The starting design was a 123-residue nanobody modelled against the S1 motif domain of small ribosomal subunit protein bS1 from Chlamydia trachomatis serovar D. All structures and outcomes described here came from computation, not measurement. Residues are numbered sequentially along each chain, without an antibody numbering scheme.

Target sequence: GSDISGVVTKITAFGAFVELQNGIEGLIHVSELSEKPFAKIEDVLSIGDKVSAKVIKLDPDHKKVSLSIK

Starting nanobody: QVQLQESGGGLVQAGGSLRLTCALSERVSDDYILGWFRQPPGKEREFVASLDLGTGIEHYTDSVKGRFTISRDNAENTLYLQMNSLKTEDTAVYYCAALNIPPGSRGPGIEYWGQGTQVTVSS

Predicted structure:
């Protein structure tokens, strides 16, 4: 599928937020970060990382995008 | 400020069911993701299930898919976790969590956590 690029801006227990082009914020859910087990989200991503992610779902009314990097 | 309080934990035999309840102190907007995490004995807290209130997307960790169901009652400001076919490895303190995701990257989201409820699954 198509990928979109962004920069990780925040890491939470639910996943990593990613600033996308056009000012929309995406979330890479913790379950979508890696197929491999990991102890902490910080083991997979850091704030400032550039990522290429697949769009799972759009919510334009709330300017949200659900993303995956698996 | 949203406060979360879990209930419904307890001791149950393997194969049984429990329903966890998380009471939210106020109605929350569609900007929130609600979820459940658990901390097994001697291990780090791990993700169990989540529900994005804006998109309706549900996520589950692989070990609970098909057995656990997350849901909410908006009128009662309540989040649920229905846990079926429980296994001894489901033993943990279960935490309810809420994340407010402001639209348009207006600042950091705010995480709210409950104090946890113990679920013990015996063989």
């Amino acid at each position: 599928g198509s990928d979109i690029s962004g920069v990780v801006t925040k890491i939470t227990a639910f996943g990593a937020f990613v600033e996308l082009q056009n000012g929309i914020e995406g979330l890479i859910h913790v379950s979508e970060l890696s197929e491999k087990p990991f102890a902490k989200i910080e083991d997979v991503l850091s704030i400032g990382d550039k990522v290429s992610a697949k769009v799972i779902k759009l919510d334009p009314d709330h300017k949200k995008v659900s993303l995956s990097i698996k | 400020q949203v406060q979360l309080q879990e209930s419904g934990g307890g001791l149950v035999q393997a194969g049984g069911s429990l329903r966890l309840t998380c009471a939210l102190s106020e109605r929350v907007s569609d900007d929130y993701i609600l979820g459940w995490f658990r901390q097994p004995p001697g291990k780090e807290r791990e993700f169990v299930a989540s529900l994005d209130l804006g998109t309706g997307i549900e996520h589950y960790t692989d070990s609970v898919k098909g057995r656990f169901t997350i849901s909410r009652d908006n009128a009662e400001n309540t989040l649920y976790l229905q846990m079926n076919s429980l296994k001894t490895e489901d033993t943990a303190v279960y935490y309810c969590a809420a994340l407010n995701i402001p639209p348009g990257s207006r600042g950091p989201g705010i995480e709210y956590w409950g104090q946890g409820t113990q679920v013990t699954v015996s063989s």

The nanobody surrounded the target's Phe14 with Ile33, Phe37, Ser50, Ala97 and Leu99. Its Glu111 hydrogen-bonded to the backbone of target Ala13, and its Ser50 to target His29, against which binder Phe47 and His59 also lay. In CDR2, Asp52 formed a salt bridge with target Lys64, while Thr55 and Ile57 met target Lys57. This design was the first baseline, and each variant was built on, and compared with, the best design found before it.

## Variant 1: positions 99 and 105

When the binder underwent p.Leu99Ile and p.Ser105Glu, its complex was predicted to form about as readily. In CDR3, Ile99 kept leucine's contacts with target Thr12 and Phe14 but no longer reached Phe17. Position 105 merely exchanged a glancing contact with target Glu25 for one with Lys10. Neither substitution was kept.

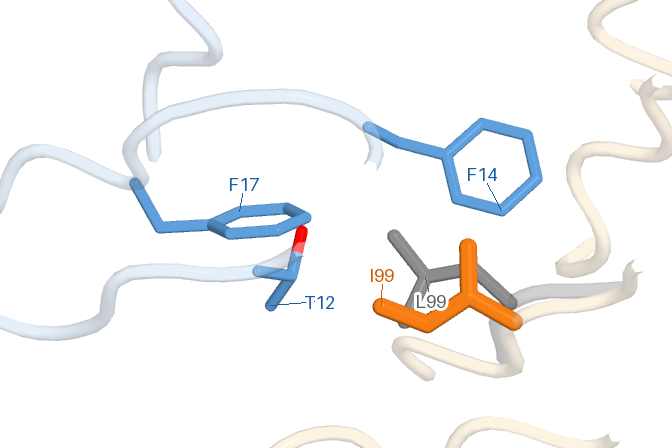
The p.Leu99Ile substitution beside target Thr12, Phe14 and Phe17, with the old side chain gray, the new one orange and target residues blue. Dashes in these pictures mark polar contacts in a single prediction; some don't hold up in repeat predictions, and the text doesn't count them.

## Variant 2: positions 54 and 108

With p.Gly54Ser and p.Pro108Leu, predicted binding improved. Gly54 had only brushed the target, whereas Ser54 hydrogen-bonded to target Asp59 and Lys64 and rested against His62. A hydroxyl can both donate and accept hydrogen bonds, which plausibly suited these oppositely charged neighbours. Leu108 only grazed target Lys10, although nearby binder Gly109 gained a backbone hydrogen bond to it. Credit could not be divided, and both substitutions entered the baseline.

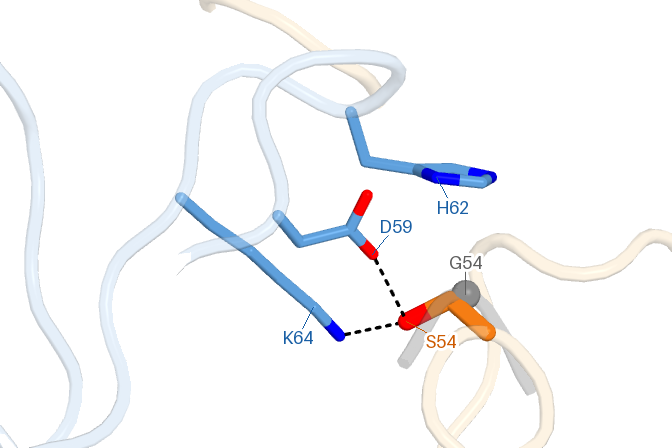
The p.Gly54Ser substitution with target Asp59, His62 and Lys64.

## Variant 3: positions 30 and 111

On introducing p.Asp30Asn and p.Glu111Leu, binding dropped sharply in the model. Position 30, in CDR1, remained marginal to target His62. Glu111 had lain against target Thr12 and hydrogen-bonded to the Ala13 backbone; leucine, whose side chain cannot form such a bond, leaned on target Phe14 instead. Losing that polar anchor was the likelier cause, and the baseline stood.

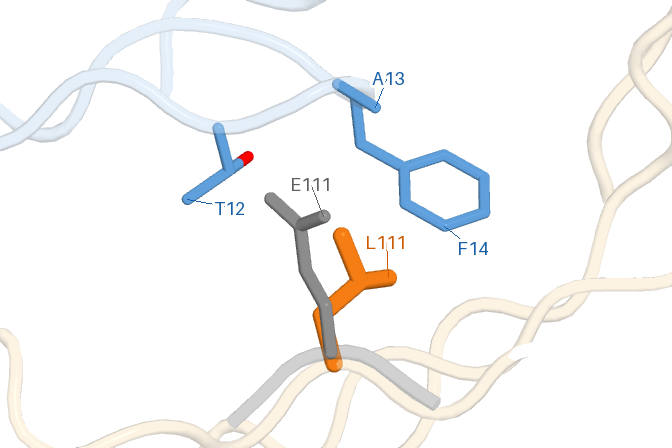
The p.Glu111Leu substitution with target Thr12, Ala13 and Phe14.

## Variant 4: positions 52 and 57

Given p.Asp52Thr and p.Ile57Val, the binder was expected to form its complex less readily. Neutral Thr52 gave up the salt bridge to target Lys64, and binder Ser54 also lost its hydrogen bond to that lysine. The shorter Val57 fell away from target Lys57. CDR2 thus appeared to loosen its hold on the lysines, and the pair was discarded.

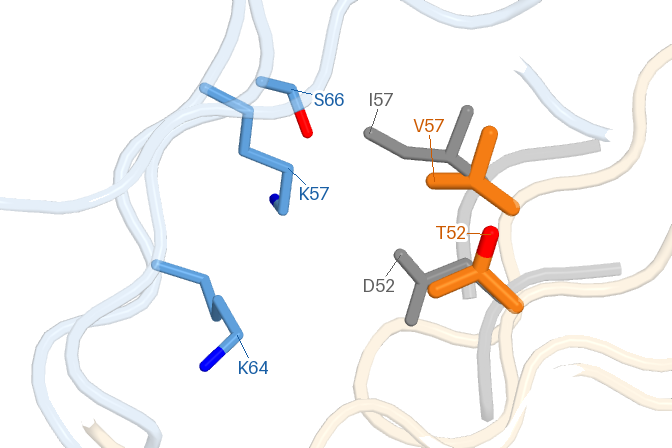
The p.Ile57Val and p.Asp52Thr substitutions with target Lys57, Lys64 and Ser66.

## Variant 5: positions 28 and 106

As for p.Val28Ile and p.Arg106Pro, computed binding improved. Position 28 lay clear of the target before and after. Arg106 surrendered a salt bridge with target Glu19, but Pro106 settled against target Phe17 and Glu25, and binder Asp30 gained a hydrogen bond to target His62. Proline may have helped through nonpolar contact or by restricting the CDR3 loop. Both substitutions were carried forward.

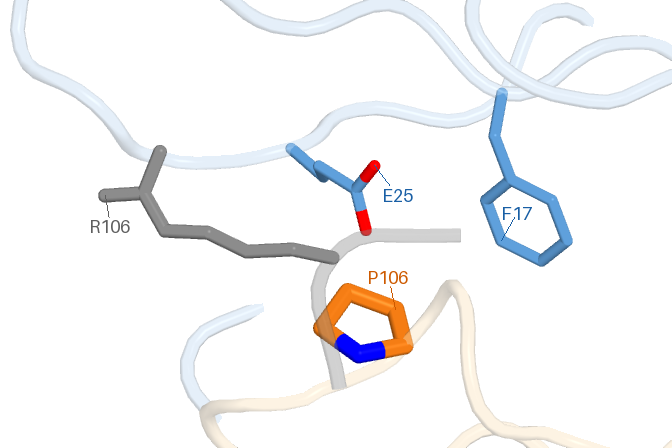
The p.Arg106Pro substitution near target Phe17 and Glu25, with the old binder laid onto the new pose.

## Variant 6: positions 33 and 97

After p.Ile33Leu and p.Ala97Leu, modelled binding fell. Both new leucines still touched target Phe14, while binder Glu111 lost its contact with target Thr12. The contacts did not fully explain the decline, although a differently branched residue at 33 or a bulkier one at 97 may have fitted the ring less well. The baseline was unchanged.

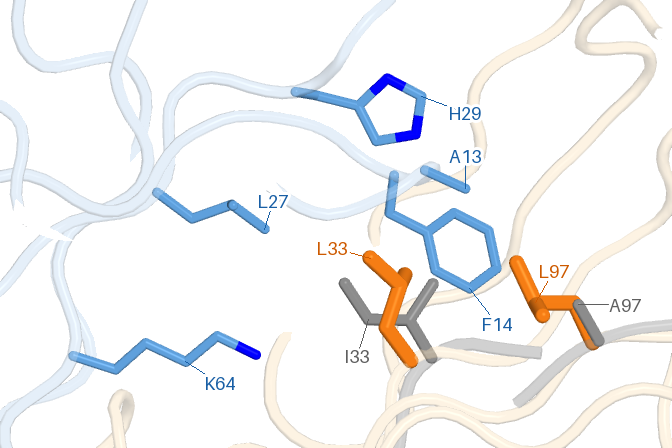
The p.Ile33Leu and p.Ala97Leu substitutions around target Phe14, with Ala13, Leu27, His29 and Lys64.

## Variant 7: positions 30 and 99

A binder carrying p.Asp30Gly and p.Leu99Tyr was predicted to associate less readily. Tyr99 retained target Phe14 and Phe17, reached Thr12 and hydrogen-bonded to Lys10, but Gly30 abandoned target His62. Either tyrosine's bulk was a liability despite its added contacts, or glycine cost more than tyrosine supplied. Neither was retained.

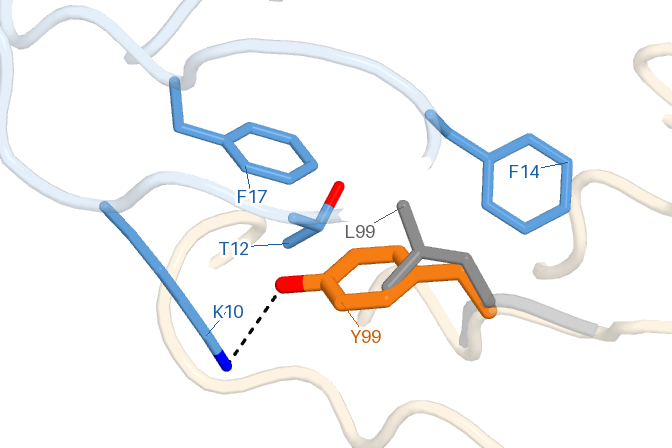
The p.Leu99Tyr substitution with target Lys10, Thr12, Phe14 and Phe17.

## Variant 8: positions 30 and 33

In the case of p.Asp30Gly and p.Ile33Asn, predicted binding suffered. Gly30 again lacked the hydrogen bond to target His62. Asn33 stayed against target Phe14, but a polar amide was probably a poorer partner for the ring than isoleucine. Glycine, which also makes a loop more flexible, could have contributed here and in the previous variant. The baseline remained.

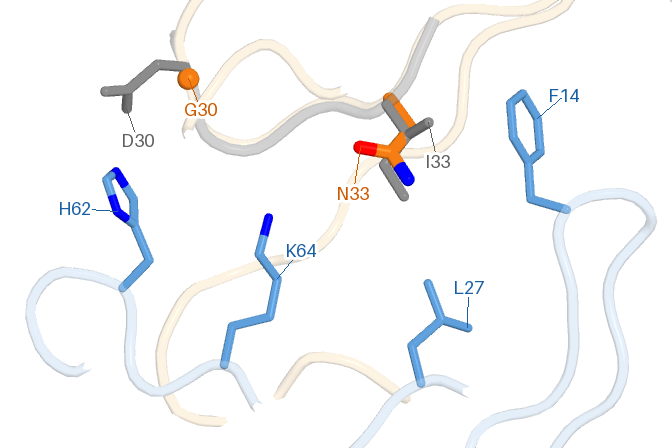
The p.Ile33Asn and p.Asp30Gly substitutions with target Phe14, Leu27, His62 and Lys64.

## Variant 9: positions 104 and 111

Once p.Gly104Trp and p.Glu111Pro were introduced, binding dropped steeply according to the model. Trp104 reached target Ile24 and Lys63, where glycine had scarcely made contact. Pro111, however, lost both target Thr12 and the bond to the Ala13 backbone, and binder Asp30 lost its bond to target His62. The echo of variant 3 implicated position 111, though tryptophan could not be cleared. The pair was dropped.

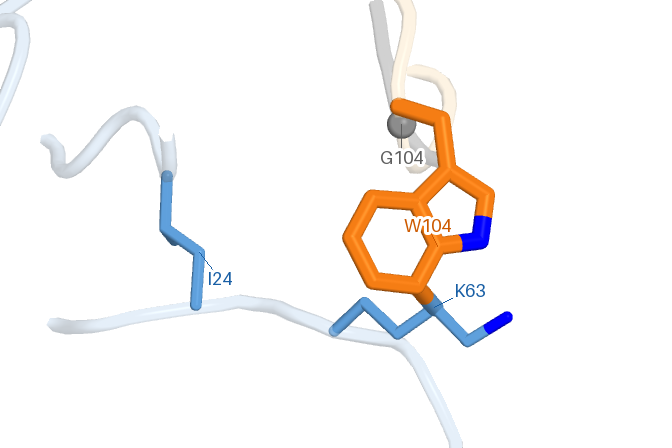
The p.Gly104Trp substitution with target Ile24 and Lys63.

## Variant 10: positions 52 and 54

When the binder underwent p.Asp52Ser and p.Ser54Asp, its complex was expected to form less readily. Ser52 lost the salt bridge to target Lys64, which binder Asp54 and Asp31 now engaged. Yet Asp54 also sat close to target Asp59, where like charges probably repelled, and the binder's Asp30 and Ile57 lost interactions. Relocating the charge apparently failed to replace Asp52, and the baseline held.

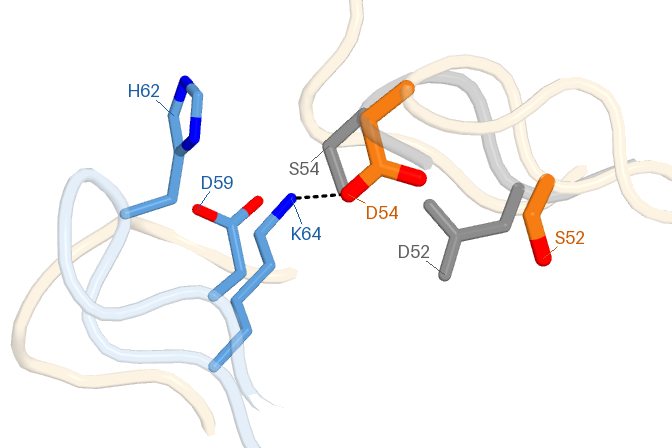
The p.Ser54Asp and p.Asp52Ser substitutions with target Asp59, His62 and Lys64.

## Variant 11: positions 55 and 102

With p.Thr55Asp and p.Pro102Lys, computed binding improved. Thr55 had simply rested against target Lys57, whereas Asp55 formed salt bridges with Lys57 and Lys64, supplementing binder Asp52. Position 102 remained away from the target, but CDR3 contacts shifted: Pro103 met target Lys63, Leu108 met target Phe17, and Pro106 disengaged. Charge pairing was the most direct explanation, although it was not isolated. Both substitutions joined the baseline.

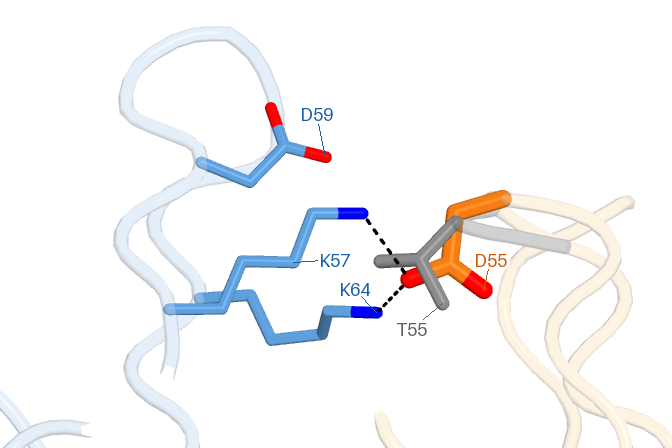
The p.Thr55Asp substitution with target Lys57, Asp59 and Lys64.

## Variant 12: positions 57 and 107

On introducing p.Ile57Thr and p.Gly107Glu, modelled binding held roughly steady. Thr57 replaced nonpolar contact with target Lys57 by a hydrogen bond, seemingly an even trade, as lysine offers both a hydrocarbon stem and a polar tip. Position 107 engaged the target in neither form. The baseline was kept.

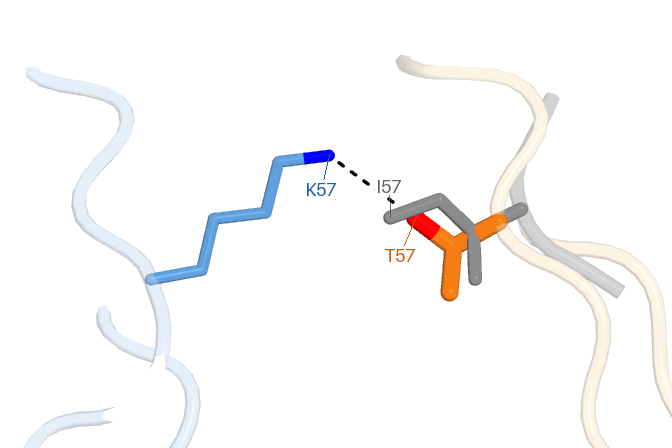
The p.Ile57Thr substitution with target Lys57.

## Variant 13: positions 50 and 111

Given p.Ser50Gly and p.Glu111Thr, the binder was predicted to form its complex far less readily. No reliable pose emerged, so new contacts could not be assigned. Glycine removed the hydroxyl available to target His29, and threonine may have been too short to reach the target's Ala13 backbone. Either could have unseated the binder, and neither was adopted.

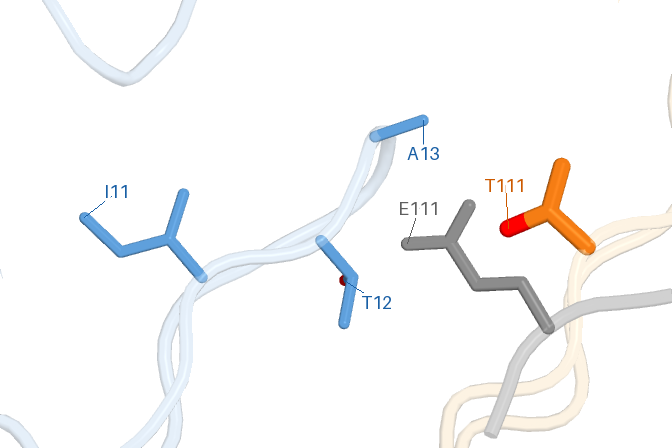
The p.Glu111Thr substitution with target Ile11, Thr12 and Ala13.

## Variant 14: positions 50 and 57

As for p.Ser50Thr and p.Ile57Pro, predicted binding was essentially unaffected. Thr50 preserved serine's hydroxyl, its hydrogen bond to target His29 and its contact with Phe14. Pro57 only skimmed target Lys57. This apparent tolerance at 57 suggested that losing binder Asp52 had mattered more in variant 4. The baseline did not change.

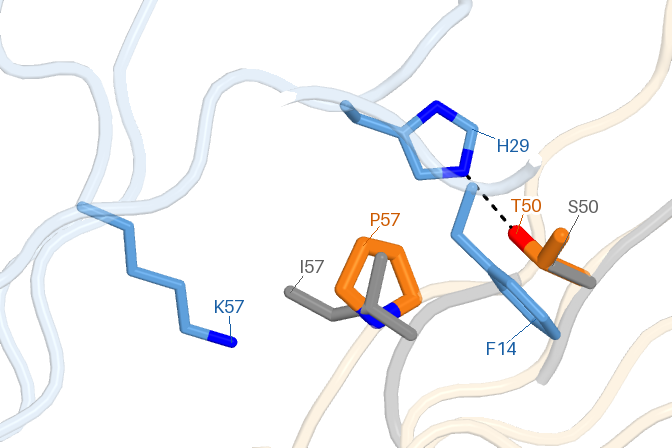
The p.Ser50Thr and p.Ile57Pro substitutions with target Phe14, His29 and Lys57.

## Variant 15: positions 30 and 108

After p.Asp30Asn and p.Leu108Val, binding stayed about level in the model. Val108 still lay against target Phe17, while Asn30 lost the hydrogen bond to target His62. That bond therefore seemed dispensable here, which pointed further to position 111 in variant 3. Neither substitution was carried forward.

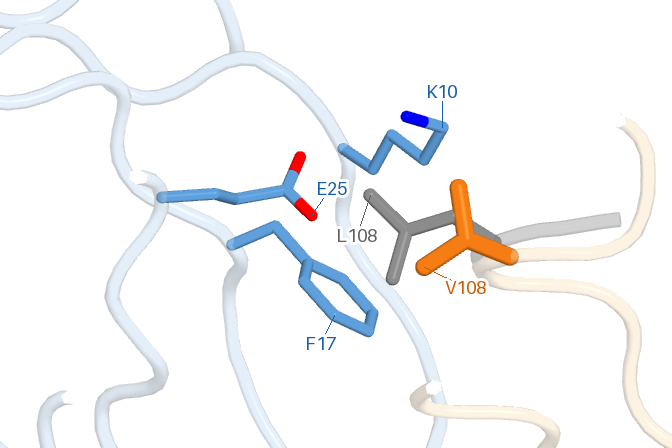
The p.Leu108Val substitution with target Lys10, Phe17 and Glu25.

## Variant 16: positions 103 and 109

A binder carrying p.Pro103Asn and p.Gly109Ser was expected to associate less readily. Ser109 hydrogen-bonded to target Lys10 and touched Phe17, firmer contacts than glycine had made. However, Asn103 left target Lys63, and binder Leu108 lost target Phe17. Proline and glycine may have supported a loop shape worth more than the new bonds. The baseline stood.

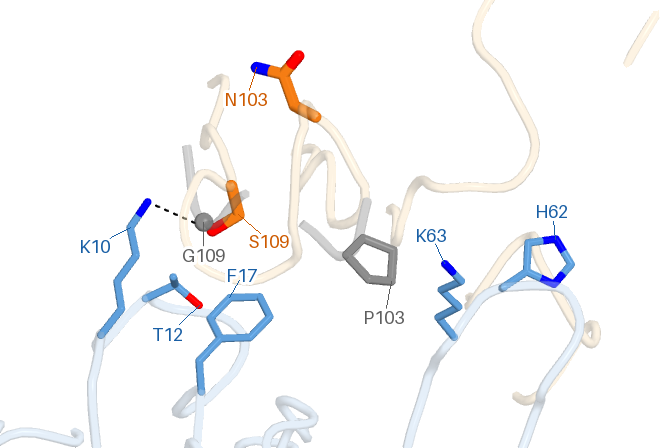
The p.Gly109Ser and p.Pro103Asn substitutions with target Lys10, Thr12, Phe17, His62 and Lys63.

## The resulting design

Variant 11 was the best overall, combining p.Val28Ile, p.Gly54Ser, p.Thr55Asp, p.Pro102Lys, p.Arg106Pro and p.Pro108Leu. Its predicted binding was far better than that of the start, although the interface was modelled with only moderate confidence.

Final nanobody: QVQLQESGGGLVQAGGSLRLTCALSERISDDYILGWFRQPPGKEREFVASLDLSDGIEHYTDSVKGRFTISRDNAENTLYLQMNSLKTEDTAVYYCAALNIKPGSPGLGIEYWGQGTQVTVSS

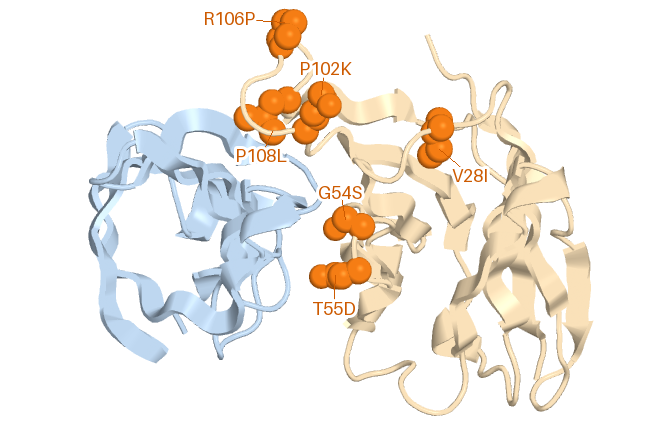
The final complex, with the target pale blue, the binder pale orange and side chains differing from the start as orange spheres.

Because substitutions came in pairs, preferences at single positions remained inferences. The predictions favored a close-fitting, largely nonpolar cradle for target Ala13, Phe14 and Phe17, built from binder Ile33, Phe37, Ala97, Leu99, Trp113 and an aliphatic residue at 108. Beside it, they favored Glu111 bonding to the target's Ala13 backbone and a small hydroxyl residue at 50 facing target His29. Target Lys57 and Lys64 were best met by aspartates at binder positions 52 and 55, with neutral serine at 54, while position 57 was permissive.

The predictions argued most strongly against replacing binder Glu111, since every variant that did so fared far worse. They also disfavored removing Asp52, placing an acid beside target Asp59, adding bulk or polarity around target Phe14, putting glycine at binder position 30, and replacing binder Pro103 and Gly109 together.